# Mutating a minibinder against Enterococcus shikimate kinase

The starting design was a 92-residue helical minibinder: RRRRRRRRRLSRRQRRQLLEALRLFRALFRLSKAAASFFADPVFQFFLFADEVAKSGSERDEEKFERLARELIRMLRSAIARERRRRRRRRR

Its target was Enterococcus shikimate kinase: MFAFKKKEQGRCIMTQIVLIGFMGAGKTAIGKSLAQKLQIPFLDTDQLIEKKVNLSIPKIFEEKGESFFRQQEKEVLNTIKDQSAVISTGGGIILSQESQALLATFANVVFLEVDIDTLVERIKSDANNIRPLFLTHTPEAFKQIYTDRLPLYQKASTLIVTNRGKSIEELTNEIILKVGV

Here is the predicted structure of the unmutated complex.
């Protein structure tokens, strides 16, 4: 069946899944798993920007500023919008109205939703008190930023998948099923 | 029997760098939520990477940690200085 319809559906088949979400939501791990299962490339917009500008992201912000970085996010999204790929994005991609508008033109924008407690649990080492160190010094600031971004992720997405109590494989299969690929 | 604590240990310098980055991030947030929001992802990612360094103990990862720590701290300090100058000019 697939072989006979390959040419017609192959011309229509552009499998494209954009992952958005807060840093630590699992975009890279789930994105690589998706790309492997779907046998399409995995792309990371932050890495593409660094290659394009030939600077690390922190250095881009220092030398060229946030507006320049947000413009690069938009340009990279536009460059890859017609490409079959699983695309992982930076956590702040929804902060620019121009990038929001561009995301709206993608067929599948998956918000990997994770609550803030689960995000902090991804800091797994307790022996060096890394997790308590983070929680003691930043909880209000980090929480406020998370809260401010949440409605922007929700508005930009075509599908919300909650990353709680699920394996990478389970999340991958859920996304494939719900997207319809 | 491997003791998990021996493999999870960051150096005293690495721990001070983590603490400094957090203190600077919090200070920036108090000065400007927008400026701090820009650094939220890099700061969180730095902590995730610190967890990997503590687990692996790899010399390559420790060198990367040192470079990222110095760069992030420098950037946060620069952002704070800019925001403090902005606030002084507004009060004119």
């Amino acid at each position: 069946m697939f072989a006979f319809k390959k040419k017609e559906q192959g011309r229509c088949i552009m499998t494209q899944i954009v992952l958005i979400g807060f840093m630590g939501a699992g975009k890279t791990a789930i994105g690589k798993s998706l790309a492997q299962k779907l046998q399409i490339p995995f792309l990371d917009t932050d890495q593409l920007i660094e290659k394009k500008v030939n600077l690390s992201i922190p250095k881009i912000f220092e030398e060229k500023g946030e507006s320049f970085f947000r413009q690069q996010e938009k340009e990279v999204l536009n460059t890859i919008k017609d490409q079959s790929a699983v695309i992982s994005t930076g956590g702040g991609i929804i902060l620019s109205q121009e990038s929001q508008a561009l995301l709206a033109t993608f067929a599948n924008v998956v918000f990997l939703e994770v609550d803030i407690d689960t995000l902090v649990e991804r800091i797994k080492s307790d022996a060096n008190n890394i997790r308590p160190l983070f929680l003691t010094h930043t909880p209000e600031a980090f929480k406020q930023i998370y809260t401010d971004r949440l409605p922007l992720y929700q508005k930009a997405s075509t599908l919300i998948v909650t990353n709680r109590g699920k394996s990478i494989e389970e999340l991958t299969n859920e996304i494939i099923l719900k997207v319809g690929v | 029997r491997r003791r998990r604590r021996r493999r999870r240990r960051l150096s005293r310098r690495q721990r001070r760098q983590l603490l400094e980055a957090l203190r600077l991030f919090r200070a920036l947030f108090r000065l400007s939520k927008a400026a701090a929001s820009f650094f939220a992802d890099p700061v969180f990612q730095f902590f995730l990477f610190a967890d990997e360094v503590a687990k692996s103990g790899s010399e390559r990862d420790e060198e990367k940690f040192e470079r990222l720590a110095r760069e992030l701290i420098r950037m946060l300090r620069s952002a704070i200085a800019r925001e403090r100058r902005r606030r002084r000019r507004r009060r004119r």

Binder helix 1 lay along the target from Leu133 to Ile145, and helix 3 reached target Pro58 and Glu62. Helix 2 set Phe44 among hydrophobic side chains and paired Asp41 with target Arg149. All structures and outcomes here were computed, with no binding measurements behind them.

## Round 1: Phe39 to Tyr

From what the model said, Phe39 to Tyr likely enhanced binding, and this variant became the incumbent, the best design so far. Phenylalanine had made no steady contact from helix 2, whereas tyrosine rested against target Phe61, as did binder Met75. Aromatic packing plausibly explained the gain.

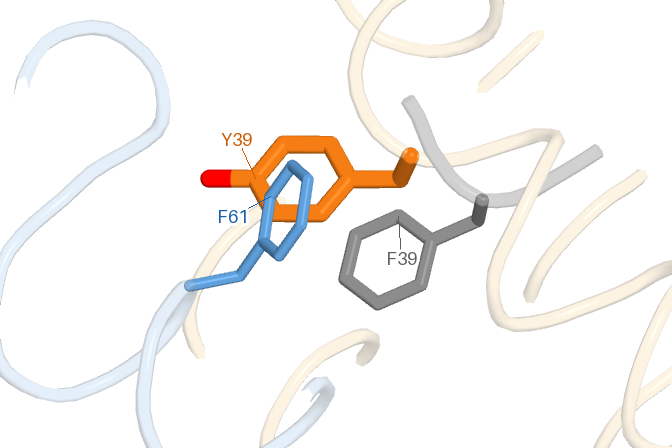
Phe39 to Tyr beside target Phe61, with the old side chain gray, the new one orange and target residues blue. The close-ups each come from a single predicted structure, whose polar contacts are dashed; a bond that most other predictions lack is treated as absent in the text.

## Round 2: Arg23 to Thr

Relative to the incumbent, Arg23 to Thr was likely neutral for binding and was not kept. Arginine had reached from helix 1 to target His137, which the shorter threonine only grazed. That contact seemed dispensable.

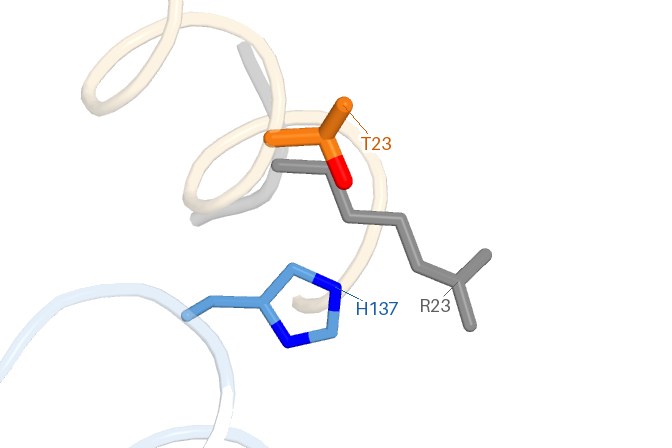
Arg23 to Thr beside target His137.

## Round 3: Phe44 to Met

The modeled complex suggested that Phe44 to Met left binding about the same, so phenylalanine stayed. Methionine held on to target Met23 and Phe142 but lost Phe22 and Phe134. A flexible hydrophobic chain could apparently stand in for the ring.

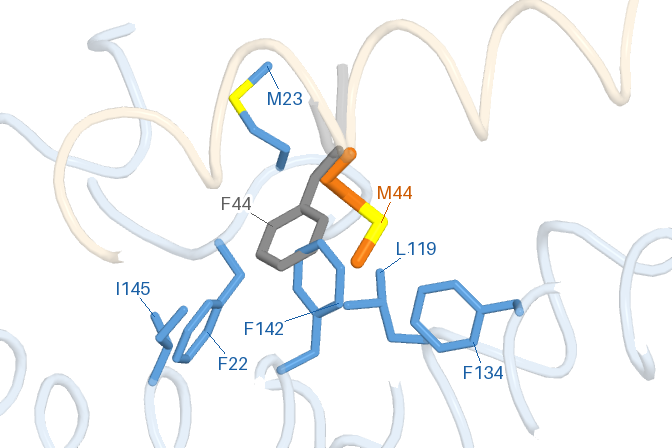
Phe44 to Met among target Phe22, Met23, Phe134 and Phe142.

## Round 4: Arg26 to Leu and Phe47 to Ile

There was reason to expect that Arg26 to Leu with Phe47 to Ile made binding stronger, and both were carried forward. On helix 1, Leu26 kept target His137 and added Thr138. On helix 2, Ile47 kept target Ile123 and exchanged Ile130 and Phe134 for Phe142. Binder Phe29 and Ser37 also reached target Ile145, although binder Leu22 lost packing. The aliphatic pair may have seated the helices better, but neither mutation was tested alone.

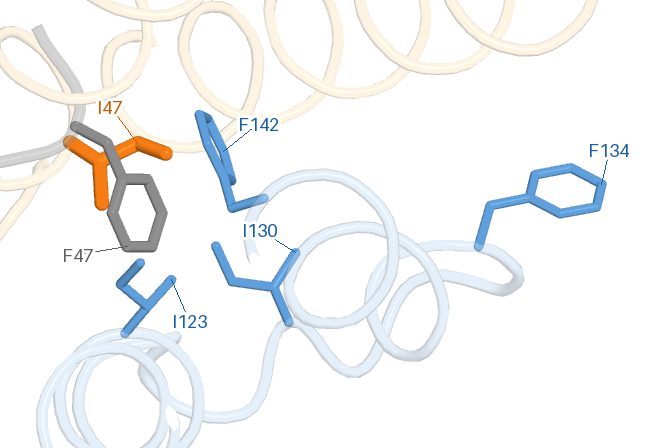
Phe47 to Ile among target Ile123, Ile130, Phe134 and Phe142.

## Round 5: Phe29 to Tyr, Ser37 to Trp and Phe44 to Gly

In this model, Phe29 to Tyr, Ser37 to Trp and Phe44 to Gly appeared to leave the design far worse at binding, and were discarded. Tyr29 lost target Gln144, Trp37 added target Leu95, and the binder shifted. Phe44 had filled the space among target Phe22, Met23, Leu119, Ile123 and Phe142, where glycine made only glancing contact. Emptying that pocket was a plausible cause, though the bulky tryptophan could have contributed.

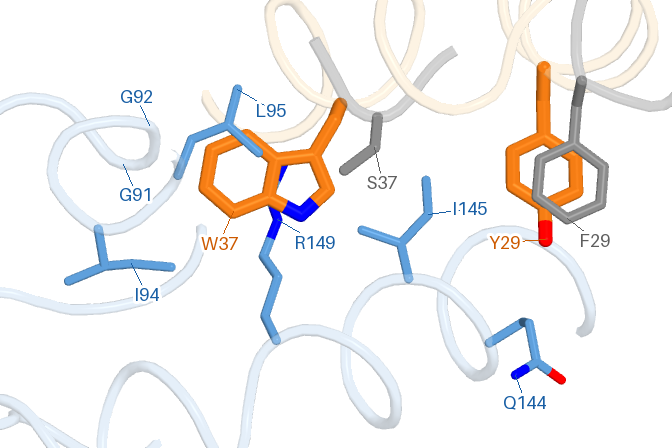
Ser37 to Trp and Phe29 to Tyr near target Leu95, Gln144, Ile145 and Arg149.

## Round 6: Glu71 to Asp and Ser78 to Ala

By the model's account, Glu71 to Asp with Ser78 to Ala likely had no effect on binding, and the incumbent stood. Both sat on helix 3. Asp71 preserved the hydrogen bond to target Ser56 and the packing against Pro58 and Lys59, while Ala78 gave up only a faint touch on target Glu62.

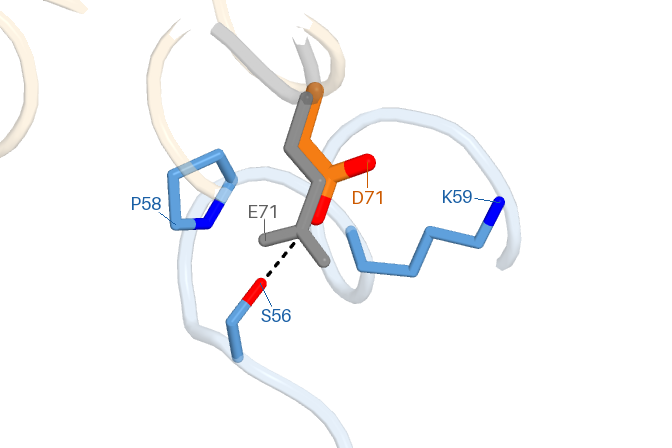
Glu71 to Asp beside target Ser56, Pro58 and Lys59.

## Round 7: Asp51 to Gly

Asp51 to Gly was predicted to be severely detrimental to binding and was rejected. The variant could not be placed reliably on the target. The old contacts did not explain this, since the aspartate had sat near the like charge of target Asp126. Glycine may have destabilized this stretch of helix 2.

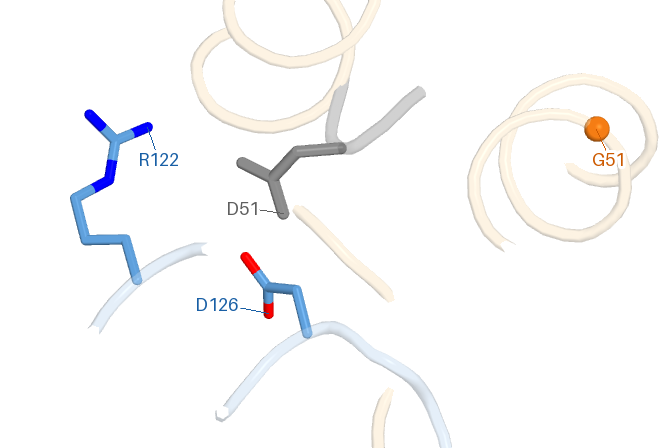
Asp51 to Gly, laid onto the earlier design's pose, near target Arg122 and Asp126.

## Round 8: Phe29 to Leu

The modeled complex suggested that Phe29 to Leu loosened binding, so it was dropped. From helix 1, the ring had spanned target Ala141, Gln144 and Ile145; leucine reached only Ala141. Binder Ser37 also lost target Ile145. This face of the target helix seemed to favor a broad side chain.

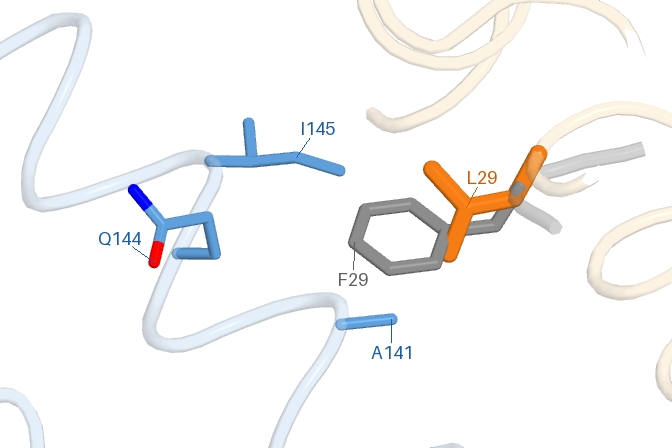
Phe29 to Leu against target Ala141, Gln144 and Ile145.

## Round 9: Arg8 to Pro

Arg8 to Pro was expected to make binding neither stronger nor weaker, and was not adopted. This loop arginine had merely brushed target Asn128, so little was lost when proline made no lasting contact.

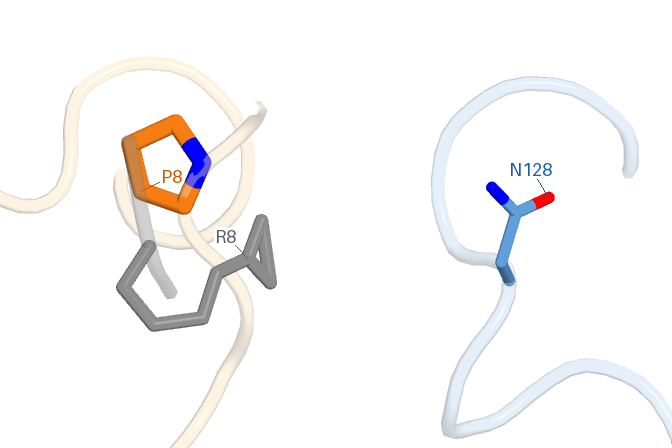
Arg8 to Pro near target Asn128.

## Round 10: Leu22 to Phe, Asp41 to Asn and Ile47 to Val

In this model, Leu22 to Phe, Asp41 to Asn and Ile47 to Val appeared to make binding much worse, and none was kept. Phe22 gained packing against target Leu133, Phe134 and Thr138, but Val47 lost target Phe142, and Asn41 reduced the salt bridge with target Arg149 to a hydrogen bond. The lost charge pairing and packing may have outweighed the new contacts.

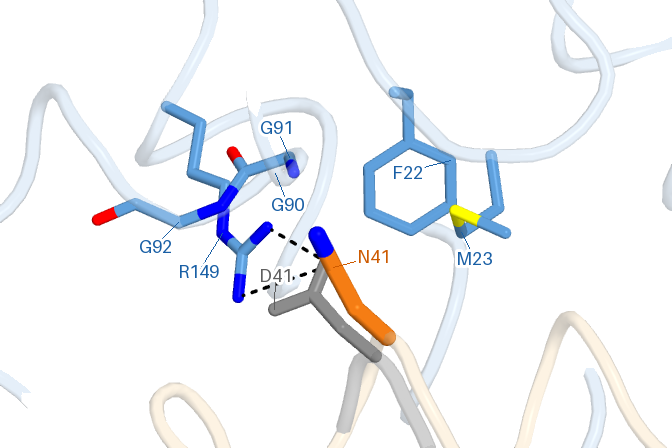
Asp41 to Asn near target Met23, Gly91 and Arg149.

## Round 11: Leu22 to Phe and Leu48 to Asn

According to the model, Leu22 to Phe with Leu48 to Asn likely diminished binding, and the incumbent remained. Both leucines had made only light contact. Binder Phe22 now leaned on target Thr138 and Asn48 hydrogen-bonded to target Arg122, but binder Ile47 lost target Ile123. That loss may have mattered, though neither mutation could be blamed individually.

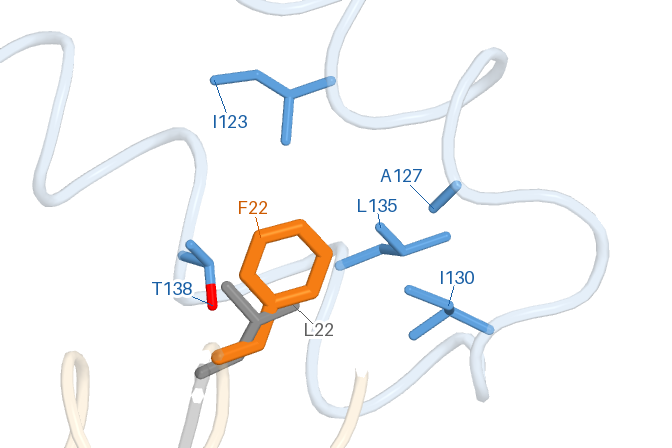
Leu22 to Phe near target Ile123, Leu135 and Thr138.

## Round 12: Leu26 to Tyr and Asp41 to Asn

Against the incumbent, Leu26 to Tyr with Asp41 to Asn was likely detrimental to binding and was set aside. Tyr26 lost target Thr138. Asn41 kept target Met23 but lost Gly91 and the Arg149 salt bridge. A second setback involving Asn41 pointed toward the charge, without isolating it.

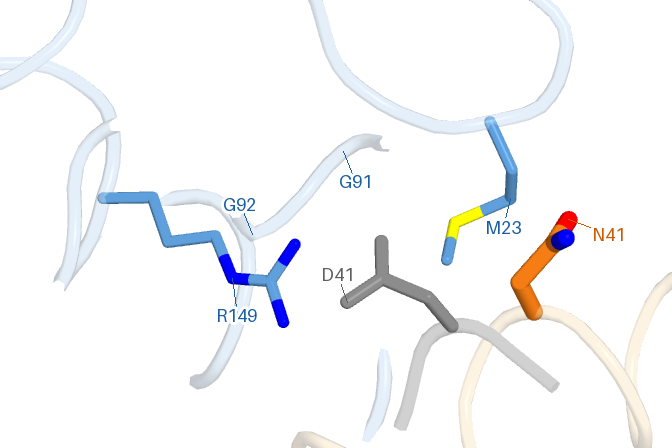
Asp41 to Asn beside target Met23, Gly91, Gly92 and Arg149.

## Round 13: Phe38 to Gly

The modeled complex suggested that Phe38 to Gly tightened binding, and it joined the incumbent. The ring had lain against target Glu66 and Leu95. Without it, the helix 2 backbone hydrogen-bonded to target Arg70, and binder Phe25 reached target Ile145. Removing bulk may have allowed a closer approach.

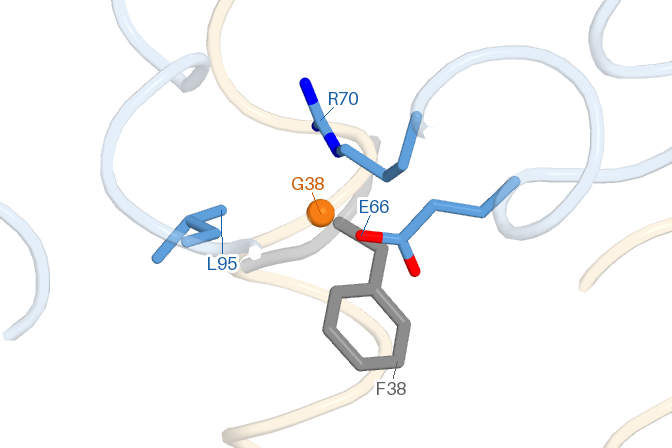
Phe38 to Gly near target Glu66, Arg70 and Leu95.

## Round 14: Ala36 to Ile, Asp41 to Glu and Phe44 to Trp

There was reason to expect weaker binding from Ala36 to Ile, Asp41 to Glu and Phe44 to Trp, so all were dropped. Ile36, like alanine, hardly met target Ile145. The longer Glu41 kept its charge but lost the salt bridge to target Arg149 and approached the target's acidic Asp46. Trp44 lost target Phe22 and Val120, and binder Gly38 lost its hydrogen bond. Extra size at binder position 41 or 44 may have spoiled the fit.

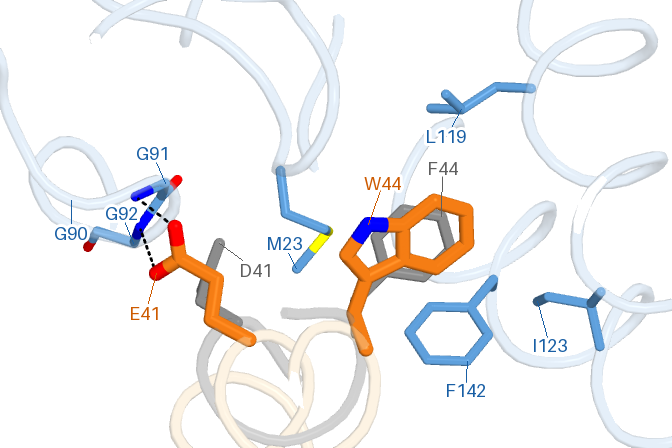
Phe44 to Trp and Asp41 to Glu among target Met23, Gly91, Gly92 and Phe142.

## Round 15: Leu22 to Gln, Phe44 to Leu and Arg74 to Ala

In this model, Leu22 to Gln, Phe44 to Leu and Arg74 to Ala appeared to leave the design better at binding, and all were retained. Where leucine had scarcely reached the target, Gln22 hydrogen-bonded to target Thr138 and the backbone of Leu133 and Leu135. Leu44 covered less than the ring but kept target Phe22, Met23 and Phe142. On helix 3, Ala74 gave up a salt bridge with target Glu62 but removed a like charge near target Lys59. The new hydrogen bonds offered a plausible explanation, though the credit belonged to the set.

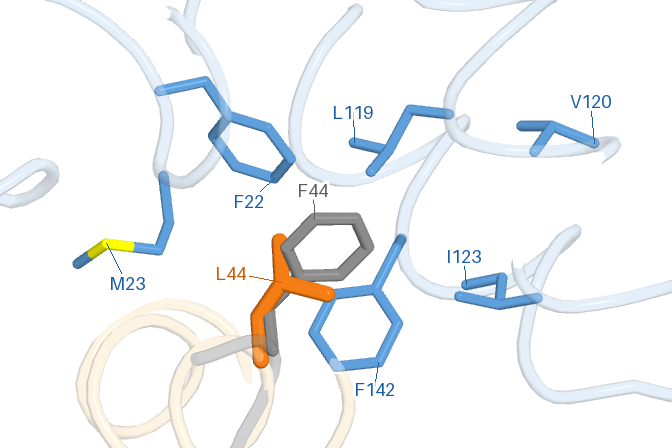
Phe44 to Leu among target Phe22, Met23, Leu119, Val120, Ile123 and Phe142.

## Round 16: Ser37 to Asn

From what the model said, Ser37 to Asn likely had no effect on binding, so serine stayed. Asparagine added contact with target Leu95 and a side-chain hydrogen bond to target Arg149. Meanwhile, binder Leu10 and Arg15 lost contacts along target Arg131 to Leu133, perhaps offsetting the gain.

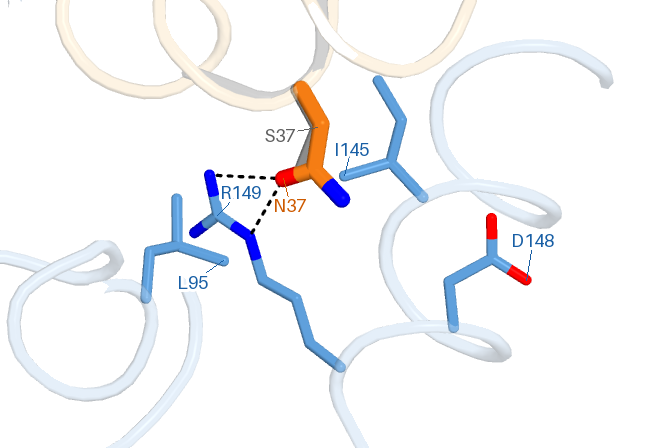
Ser37 to Asn near target Leu95, Ile145 and Arg149.

## The final design and what the target favored

The best design came from round 15: RRRRRRRRRLSRRQRRQLLEAQRLFLALFRLSKAAASGYADPVLQFILFADEVAKSGSERDEEKFERLARELIAMLRSAIARERRRRRRRRR

It carried Gln22, Leu26, Gly38, Tyr39, Leu44, Ile47 and Ala74, and was predicted to bind far better than the start, with a confidently modeled interface.

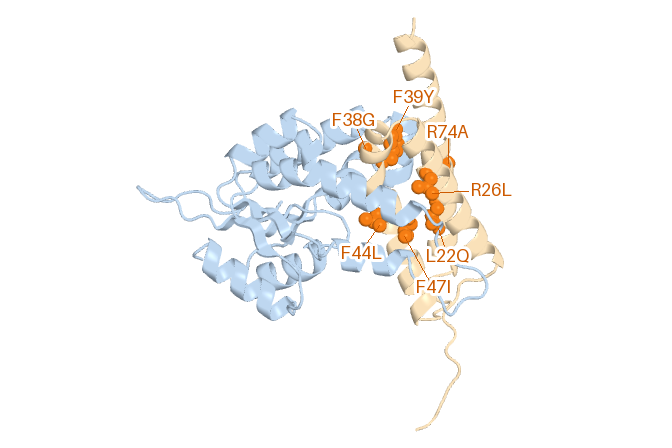
The final complex, with the target pale blue, the binder pale orange and side chains that differ from the start as orange spheres.

The predictions favored hydrophobic side chains at binder positions 44 and 47, facing the patch around target Met23, Ile123 and Phe142. Position 44 accommodated Phe, Met or Leu. Aromatics suited binder position 29, across target Ala141 to Ile145, and position 39, where tyrosine met target Phe61. Leucine at 26 covered target His137 and Thr138.

Around this packing, the favored polar groups were binder Asp41 against target Arg149, Gln22 against the target's loop backbone, and the Gly38 backbone against target Arg70. Mutations at binder positions 8, 23, 71 and 78 made little difference.

The predictions argued against leucine at binder position 29 and glycine at 51. With less certainty, because these came only in combinations, they also argued against replacing Asp41 or placing glycine or tryptophan at 44 or phenylalanine at 22.